Student: The starting design is an antibody Fv against a CGNR zinc finger domain-containing protein from Rhodoferax sp. How does it sit?

Target sequence: MPTLETAGDLGHLGHLQQFVNTWSIPNDTRVVTDVLPGLLGDSAAWNALFPFALGAQDSHAAMLRLRDDLRATIADPSCLQGTLNAWLQKAALGMAVKVQDGLPVLHTTNPRHSAQGAILVIAMEAIGRGDWVRLKCCADCQWCFFDSSKNRSKRWCGMSKGGPEGRACGTIAKVRSFRERQKGA

Starting design: VH: EVKLVESGGGLVQPGGSLRLSCATSGFTFSSYHMAWVRQPPGKALEWLAFIYTGEPVITTDYSASVKGRFTISRDNSQSILYLQMNTLRAEDSATYYCARTKLLGLELDYWGQGTLVTVSA VL: QVLMTQTPLSLPVSLGDQASISCRSSQSVSLDDVLNYLEWYLQKPGQSPKLLIYKASNRDSGVPDRFSGSGSGTDFTLKISRVEAEDLGVYYCFQTFELPFTFGGGTKLEIK

Co-folded model of the target and the binder:
Amino acid sequence: MPTLETAGDLGHLGHLQQFVNTWSIPNDTRVVTDVLPGLLGDSAAWNALFPFALGAQDSHAAMLRLRDDLRATIADPSCLQGTLNAWLQKAALGMAVKVQDGLPVLHTTNPRHSAQGAILVIAMEAIGRGDWVRLKCCADCQWCFFDSSKNRSKRWCGMSKGGPEGRACGTIAKVRSFRERQKGA
Amino acid sequence: EVKLVESGGGLVQPGGSLRLSCATSGFTFSSYHMAWVRQPPGKALEWLAFIYTGEPVITTDYSASVKGRFTISRDNSQSILYLQMNTLRAEDSATYYCARTKLLGLELDYWGQGTLVTVSA
Amino acid sequence: QVLMTQTPLSLPVSLGDQASISCRSSQSVSLDDVLNYLEWYLQKPGQSPKLLIYKASNRDSGVPDRFSGSGSGTDFTLKISRVEAEDLGVYYCFQTFELPFTFGGGTKLEIK
């Protein structure tokens, strides 16, 4: 009997997804919403969402830039190498060996204990597992989602972000495309 | 059409106060971070402050030159940005601009026409 | 604080000339010389500033391709391949890498 694993079982990748989705376009309002500055100014709210604390190096500007740059690499993988390598240089991440259950395990460390570094550790480990290519921005609402489909071919998050009465993103985009094709001379 | 219109400038004595307003239209104000930038007559631009979106907690950053004396604030329901200027000095004399960021990023893609503040005895 | 030094302070040109404007920062405003948090603005006479270039080399929407930005780290250049009358005014660089965010002193592009 095969055991089905969900994207949530990837551990901290869900925290990276939450981080990049602090900027969103909810389907029920279609108003761009950015909650990251508020979280950065409220350590209790931050700590409720993330298992890593804000450090002194995690200024508003740095965290907004990291979030925006991560979203850009998810939306356009061609800029991934340059963008992530630049952030890795800034974060000064390390490597360490652990022994777990009698076996050596190589892992990425965050010696500065920054939230920037913690997020980048998650990104590095997702790349190492081959999971990064499954992170996508929805073609309609720009929500970052994990594409668990066989061919990694999803374009829309398929979520009704406006609650029970919201509409799925793929349906909205298909209706708009149909209407644009109907505009003829 | 995106519009930003500053008002509230004028002549004020040193040590006095002024409140500048920036009325906005043509975009969803609550989705954008906003800035104040000033320009003394014949001189360079100087960034003063950012105010971020993100209810319920609105956060800000200030330049060292105005921190503690100026307060940036926003009223998302009326689509108005404010700058409260206290303890004014002669070196605060300038044209004051409000500006809007891009939706993603901190680049200032739209600016108002400016309002002149003159601080003199 | 990051000091932004622009040269020249004034740049007289004839219409159709190439123009080159330099911006130097007192410390790097880039991550790994790849992500450059440097913008260029133009302020035409009697007008408010307008965004031209962001991230050192990206033209804002509607900006003609005769404008190009380059550089990384501490040294940035704005080039105008064929100056037109509408390009006259004062050019400012602006960094958003480190608080406080700072403008350069400006470069006035003028006829003659």

Tutor: Residues are numbered sequentially along each chain. The heavy chain meets the target's loop residues W23, V31, V32 and D34 and helical residues P37, H60, L64 and D68. The light chain lies against helices, around target A61, R65, D69 and the stretch from G82 to K90. All structures and binding outcomes here are computed, and none has been checked by experiment.

Student: Trial 1 combines heavy T59I and L104W. T59 hydrogen-bonds to and rests against target H60, while L104 contacts target W23 and D68. What happens?

Tutor: The pair is predicted to weaken binding greatly, leaving no reliable pose. Isoleucine lacks threonine's hydroxyl, and tryptophan may be too big for the leucine's space. Either could be responsible, and the starting design remains the parent sequence.

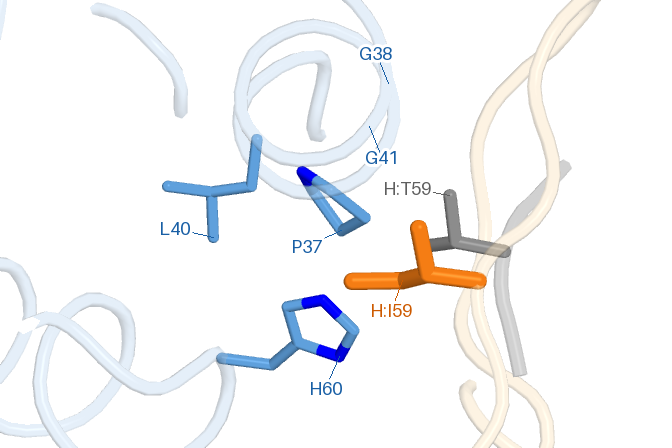
Heavy T59I near target P37, G38 and H60, with the old side chain gray, the new one orange and target residues blue. These views use one predicted model apiece and draw its polar contacts as dashes; only those that persist from model to model count as bonds in the text.

Student: Trial 2 makes heavy P56M and L103N. P56, in CDR-H2, has no stable target contact. L103, in CDR-H3, touches target V32 and hydrogen-bonds through its backbone to target W23.

Tutor: This variant is expected to be a stronger binder and becomes the parent sequence. M56 makes no lasting contact either, and N103 keeps V32 but loses the bond to W23. Heavy T53 gains a hydrogen bond to the backbone of target D34. Removing the proline may let CDR-H2 settle differently, though the substitutions cannot be credited separately.

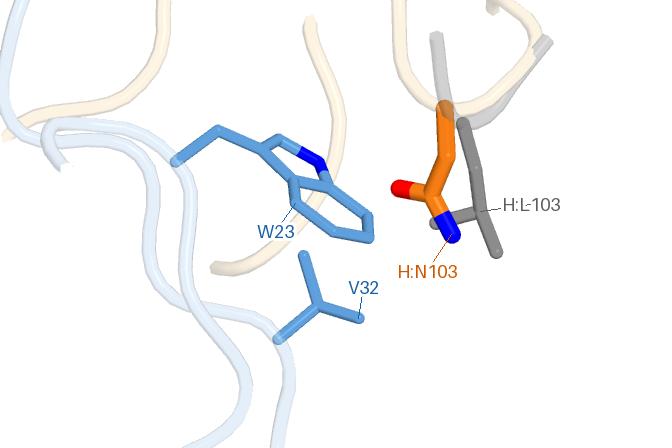
Heavy L103N beside target W23 and V32.

Student: Trial 3 tries heavy S31W and L104Y. S31, in CDR-H1, lies against target V32 and hydrogen-bonds to its backbone, and L104 sits on target W23 and D68.

Tutor: A far weaker binder is expected, and the model cannot place it with confidence. Both substitutions add aromatic bulk where a smaller residue already meets the target, so crowding at either site is plausible. Neither is kept.

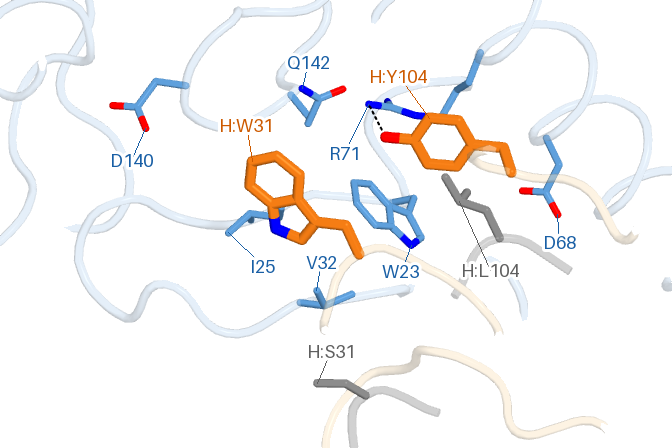
Heavy L104Y and S31W with target residues including W23, V32 and D68.

Student: What about light L31F in trial 4? This CDR-L1 leucine nestles against target A86, W87 and K90.

Tutor: On its own it is predicted to weaken binding sharply, with no dependable pose, so the leucine stays. Phenylalanine is also hydrophobic, which suggests that shape matters: a rigid, flat ring may not fit this helix face as a branched chain does.

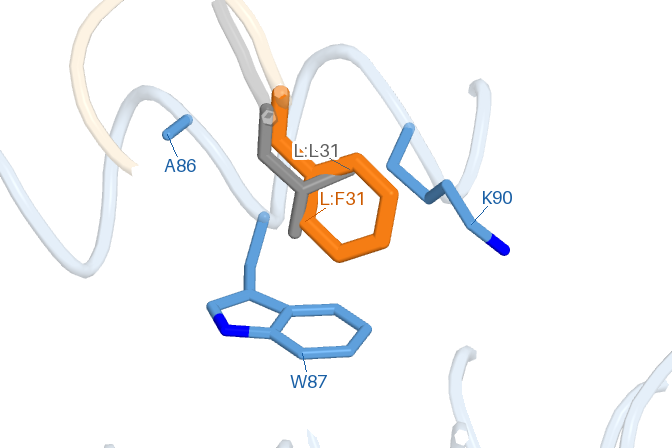
Light L31F next to target A86, W87 and K90.

Student: Trial 5 pairs heavy V57P with light V34F. In the parent sequence, V57 touches target G38, G41 and D42, and V34 touches target G82.

Tutor: Together they are predicted to weaken binding severely. The placement becomes uncertain, and both are dropped. Target glycines allow a close approach, which a phenylalanine could obstruct, and proline could distort CDR-H2. The trial does not tell these apart.

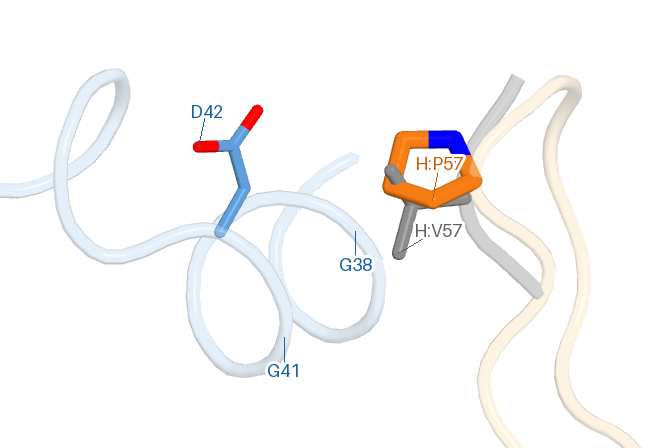
Heavy V57P alongside target G38, G41 and D42.

Student: Trial 6 is light L35R, at a CDR-L1 leucine that contacts target T83, A86 and W87.

Tutor: The result is expected to be a much weaker binder, without a credible pose, and is set aside. The likely problem is a long, charged side chain on a largely nonpolar patch. Target D69 is nearby but apparently offers too little compensation.

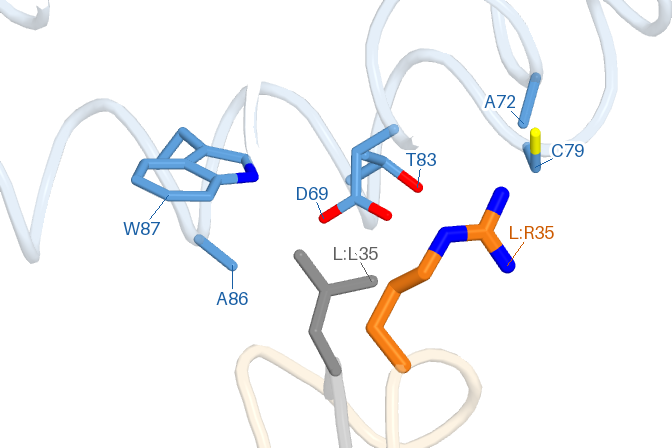
Light L35R among target D69, T83, A86 and W87.

Student: Trial 7 brings light D32G and F97Y. D32 leans on target A86, and F97, in CDR-L3, hydrogen-bonds through its backbone to target R65.

Tutor: These are predicted to strengthen binding, and both enter the parent sequence. G32 only grazes target A86 and Q89, while Y97 preserves the backbone bond to R65. The contacts do not explain the gain. Glycine might relax CDR-L1 or remove an awkward charge, but the tyrosine could matter too.

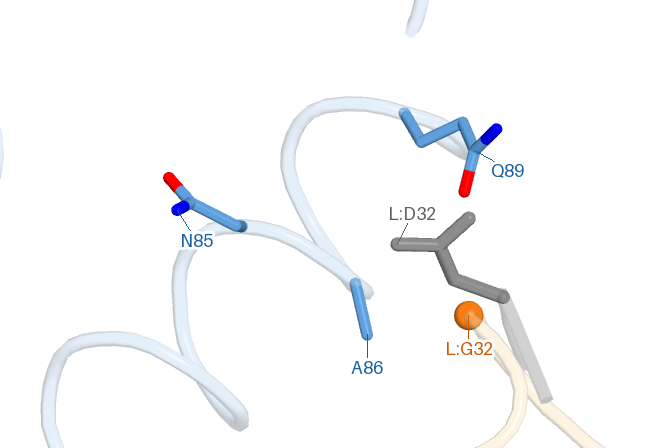
Light D32G near target N85, A86 and Q89.

Student: Trial 8 makes heavy S31L and N103G. S31 has its hydrogen bond and contact with target V32, and N103 now touches target W23 and V32.

Tutor: The combination is predicted to weaken binding a great deal, and no trustworthy pose emerges. Leucine cannot supply serine's hydroxyl, while glycine removes a side chain and may loosen CDR-H3. Either could unsettle the hold on V32, and the parent sequence stands.

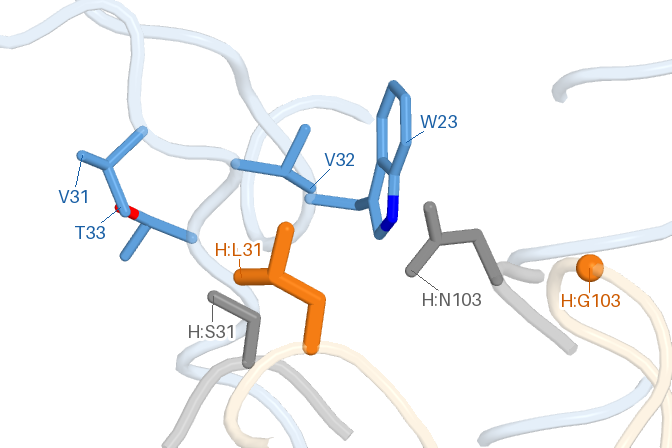
Heavy S31L and N103G around target W23, V31, V32 and T33.

Student: In trial 9 the substitution is light L99D, at a CDR-L3 position with no consistent target contact.

Tutor: It is expected to be a stronger binder, and D99 is carried forward. The aspartate makes no steady contact itself. Elsewhere, heavy T59 gains a hydrogen bond to the backbone of target P37, heavy D61 gains one to target H60, and heavy L106 reaches target A61. Heavy N103 loses target W23. The effect seems indirect, perhaps a shift in how the loops sit together.

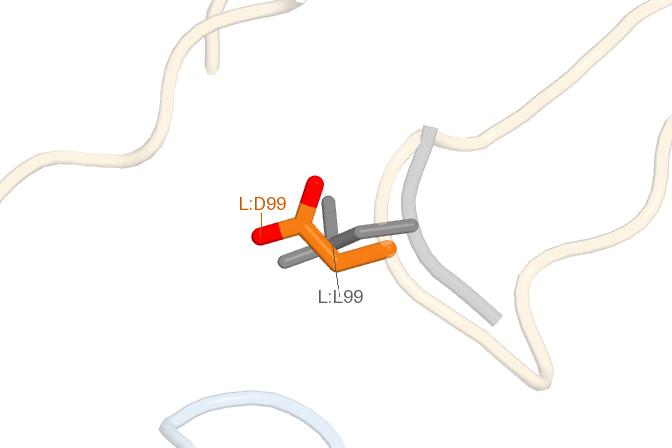
Light L99D, with no target residue close enough to be drawn.

Student: Trial 10 combines heavy S31Y with light L35M. S31 still holds target V32, and L35 now lies against target D69, T83 and A86.

Tutor: This is expected to be a far weaker binder, with no convincing pose, so neither is retained. Every larger replacement for heavy S31 so far fares badly, though always with a second substitution. Both replacements for light L35 also fare badly, and both lose leucine's compact branching. Either site could account for this result.

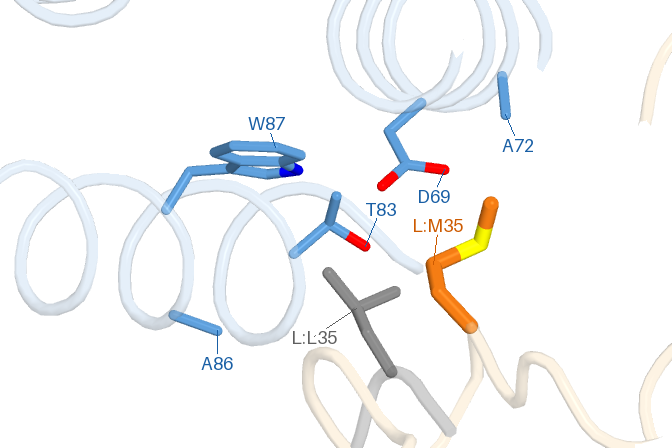
Light L35M with target D69, T83, A86 and W87.

Student: Trial 11 is heavy Y52S. This CDR-H2 tyrosine spans target P37, H60 and L64.

Tutor: Serine here is predicted to weaken binding, and the tyrosine stays. S52 reaches only P37, and heavy V57 loses target G38, G41 and D42. The ring probably both fills the space between the helices and supports the neighboring part of its loop.

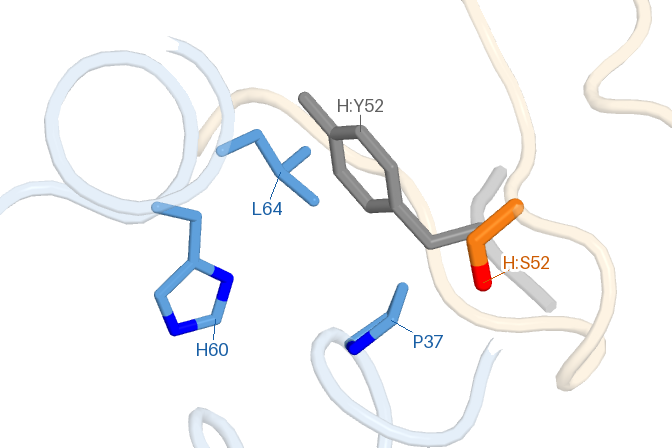
Heavy Y52S facing target P37, H60 and L64.

Student: And trial 12, light Y37F? The CDR-L1 tyrosine rests on target R65 and hydrogen-bonds to target D69.

Tutor: It is predicted to weaken binding substantially and is not adopted. F37 still lies on R65, but the bond to D69 is gone, and a new contact between heavy T59 and target P37 does not make up for it. Only a hydroxyl is removed, so pairing with that carboxylate appears to be important.

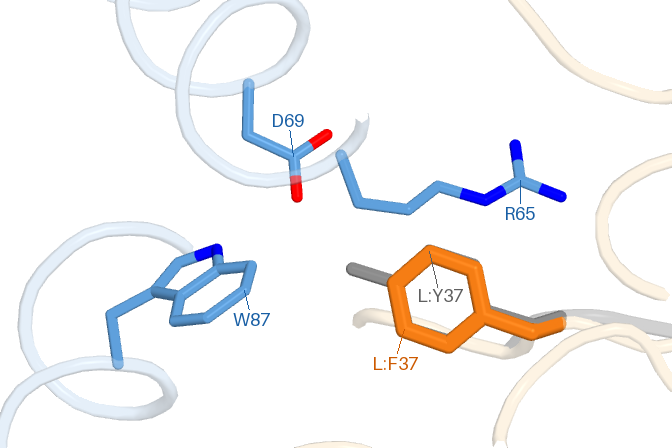
Light Y37F beside target R65, D69 and W87.

Student: Trial 13 is heavy T28I, where the CDR-H1 threonine touches target V31.

Tutor: Predicted binding is essentially unchanged, and the parent sequence keeps T28. Isoleucine touches the same valine. Both residues are beta-branched, and this contact seems indifferent to the hydroxyl.

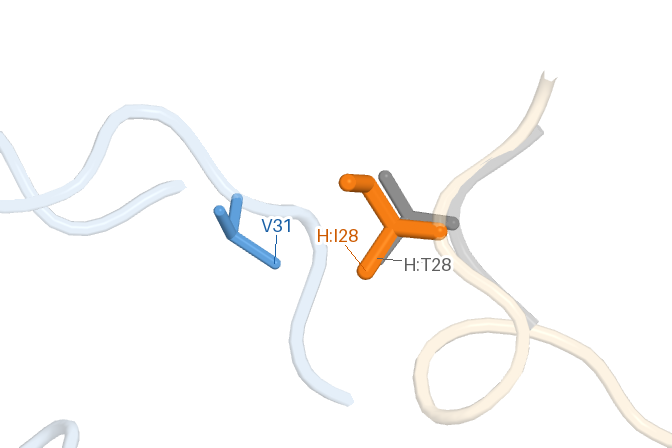
Heavy T28I next to target V31.

Student: Trial 14 makes heavy I58T, in CDR-H2, and heavy T101V, in CDR-H3. Neither original residue stays in contact with the target.

Tutor: The pair is predicted to strengthen binding, and both are kept. The new residues also lack steady contacts. However, heavy H33 now rests on target D34 and recovers the hydrogen bond it has in the starting design, and heavy T59 settles against target P37. Heavy T28, V57 and N103 lose target V31, G38 and V32, respectively. The loops may be repositioned, but which substitution is responsible remains open.

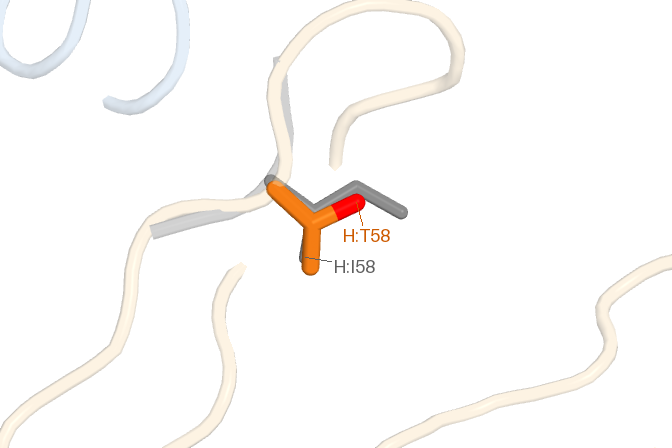
Heavy I58T, with no target residue near enough to be shown.

Student: Which design is best overall?

Tutor: The one from trial 14, carrying heavy P56M, I58T, T101V and L103N with light D32G, F97Y and L99D. It is expected to be a much stronger binder than the starting design, and its interface is modelled with confidence.

Final design: VH: EVKLVESGGGLVQPGGSLRLSCATSGFTFSSYHMAWVRQPPGKALEWLAFIYTGEMVTTTDYSASVKGRFTISRDNSQSILYLQMNTLRAEDSATYYCARVKNLGLELDYWGQGTLVTVSA VL: QVLMTQTPLSLPVSLGDQASISCRSSQSVSLGDVLNYLEWYLQKPGQSPKLLIYKASNRDSGVPDRFSGSGSGTDFTLKISRVEAEDLGVYYCFQTYEDPFTFGGGTKLEIK

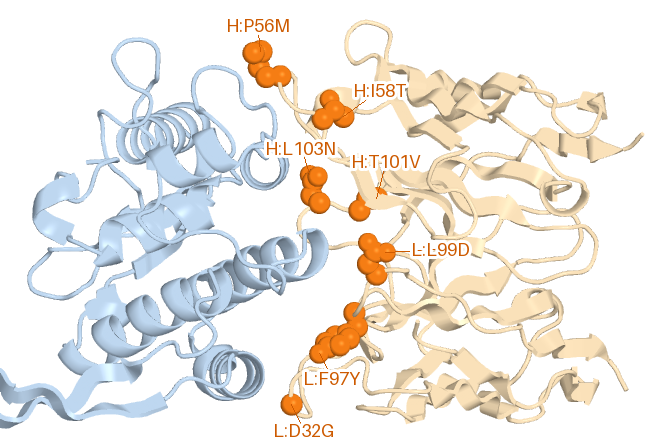
The whole final complex, with the target pale blue, the binder pale orange and the side chains that differ from the start as orange spheres.

Student: So what does this target want from a binder?

Tutor: The predictions favor leucines at light 31 and 35 against the helix around target A86, a tyrosine at light 37 to bond with target D69, and a large ring at heavy 52 across target P37, H60 and L64. Single substitutions support each of these.

Less directly, they favor keeping a small hydroxyl-bearing residue at heavy 31 for target V32, leucine at heavy 104 for target W23 and D68, and valines at heavy 57 and light 34 against target glycines. Polar heavy H33, T53, T59 and D61 bond around target D34, P37 and H60, while the backbones of heavy G105 and light T96 and Y97 hold target D68 and R65.

The predictions disfavor extra bulk at close contacts, positive charge at light 35, and removing the light 37 hydroxyl or the heavy 52 ring. The predicted gains come from loop positions at or beyond the edge of the interface, such as aspartate at light 99, with the central contact residues left in place.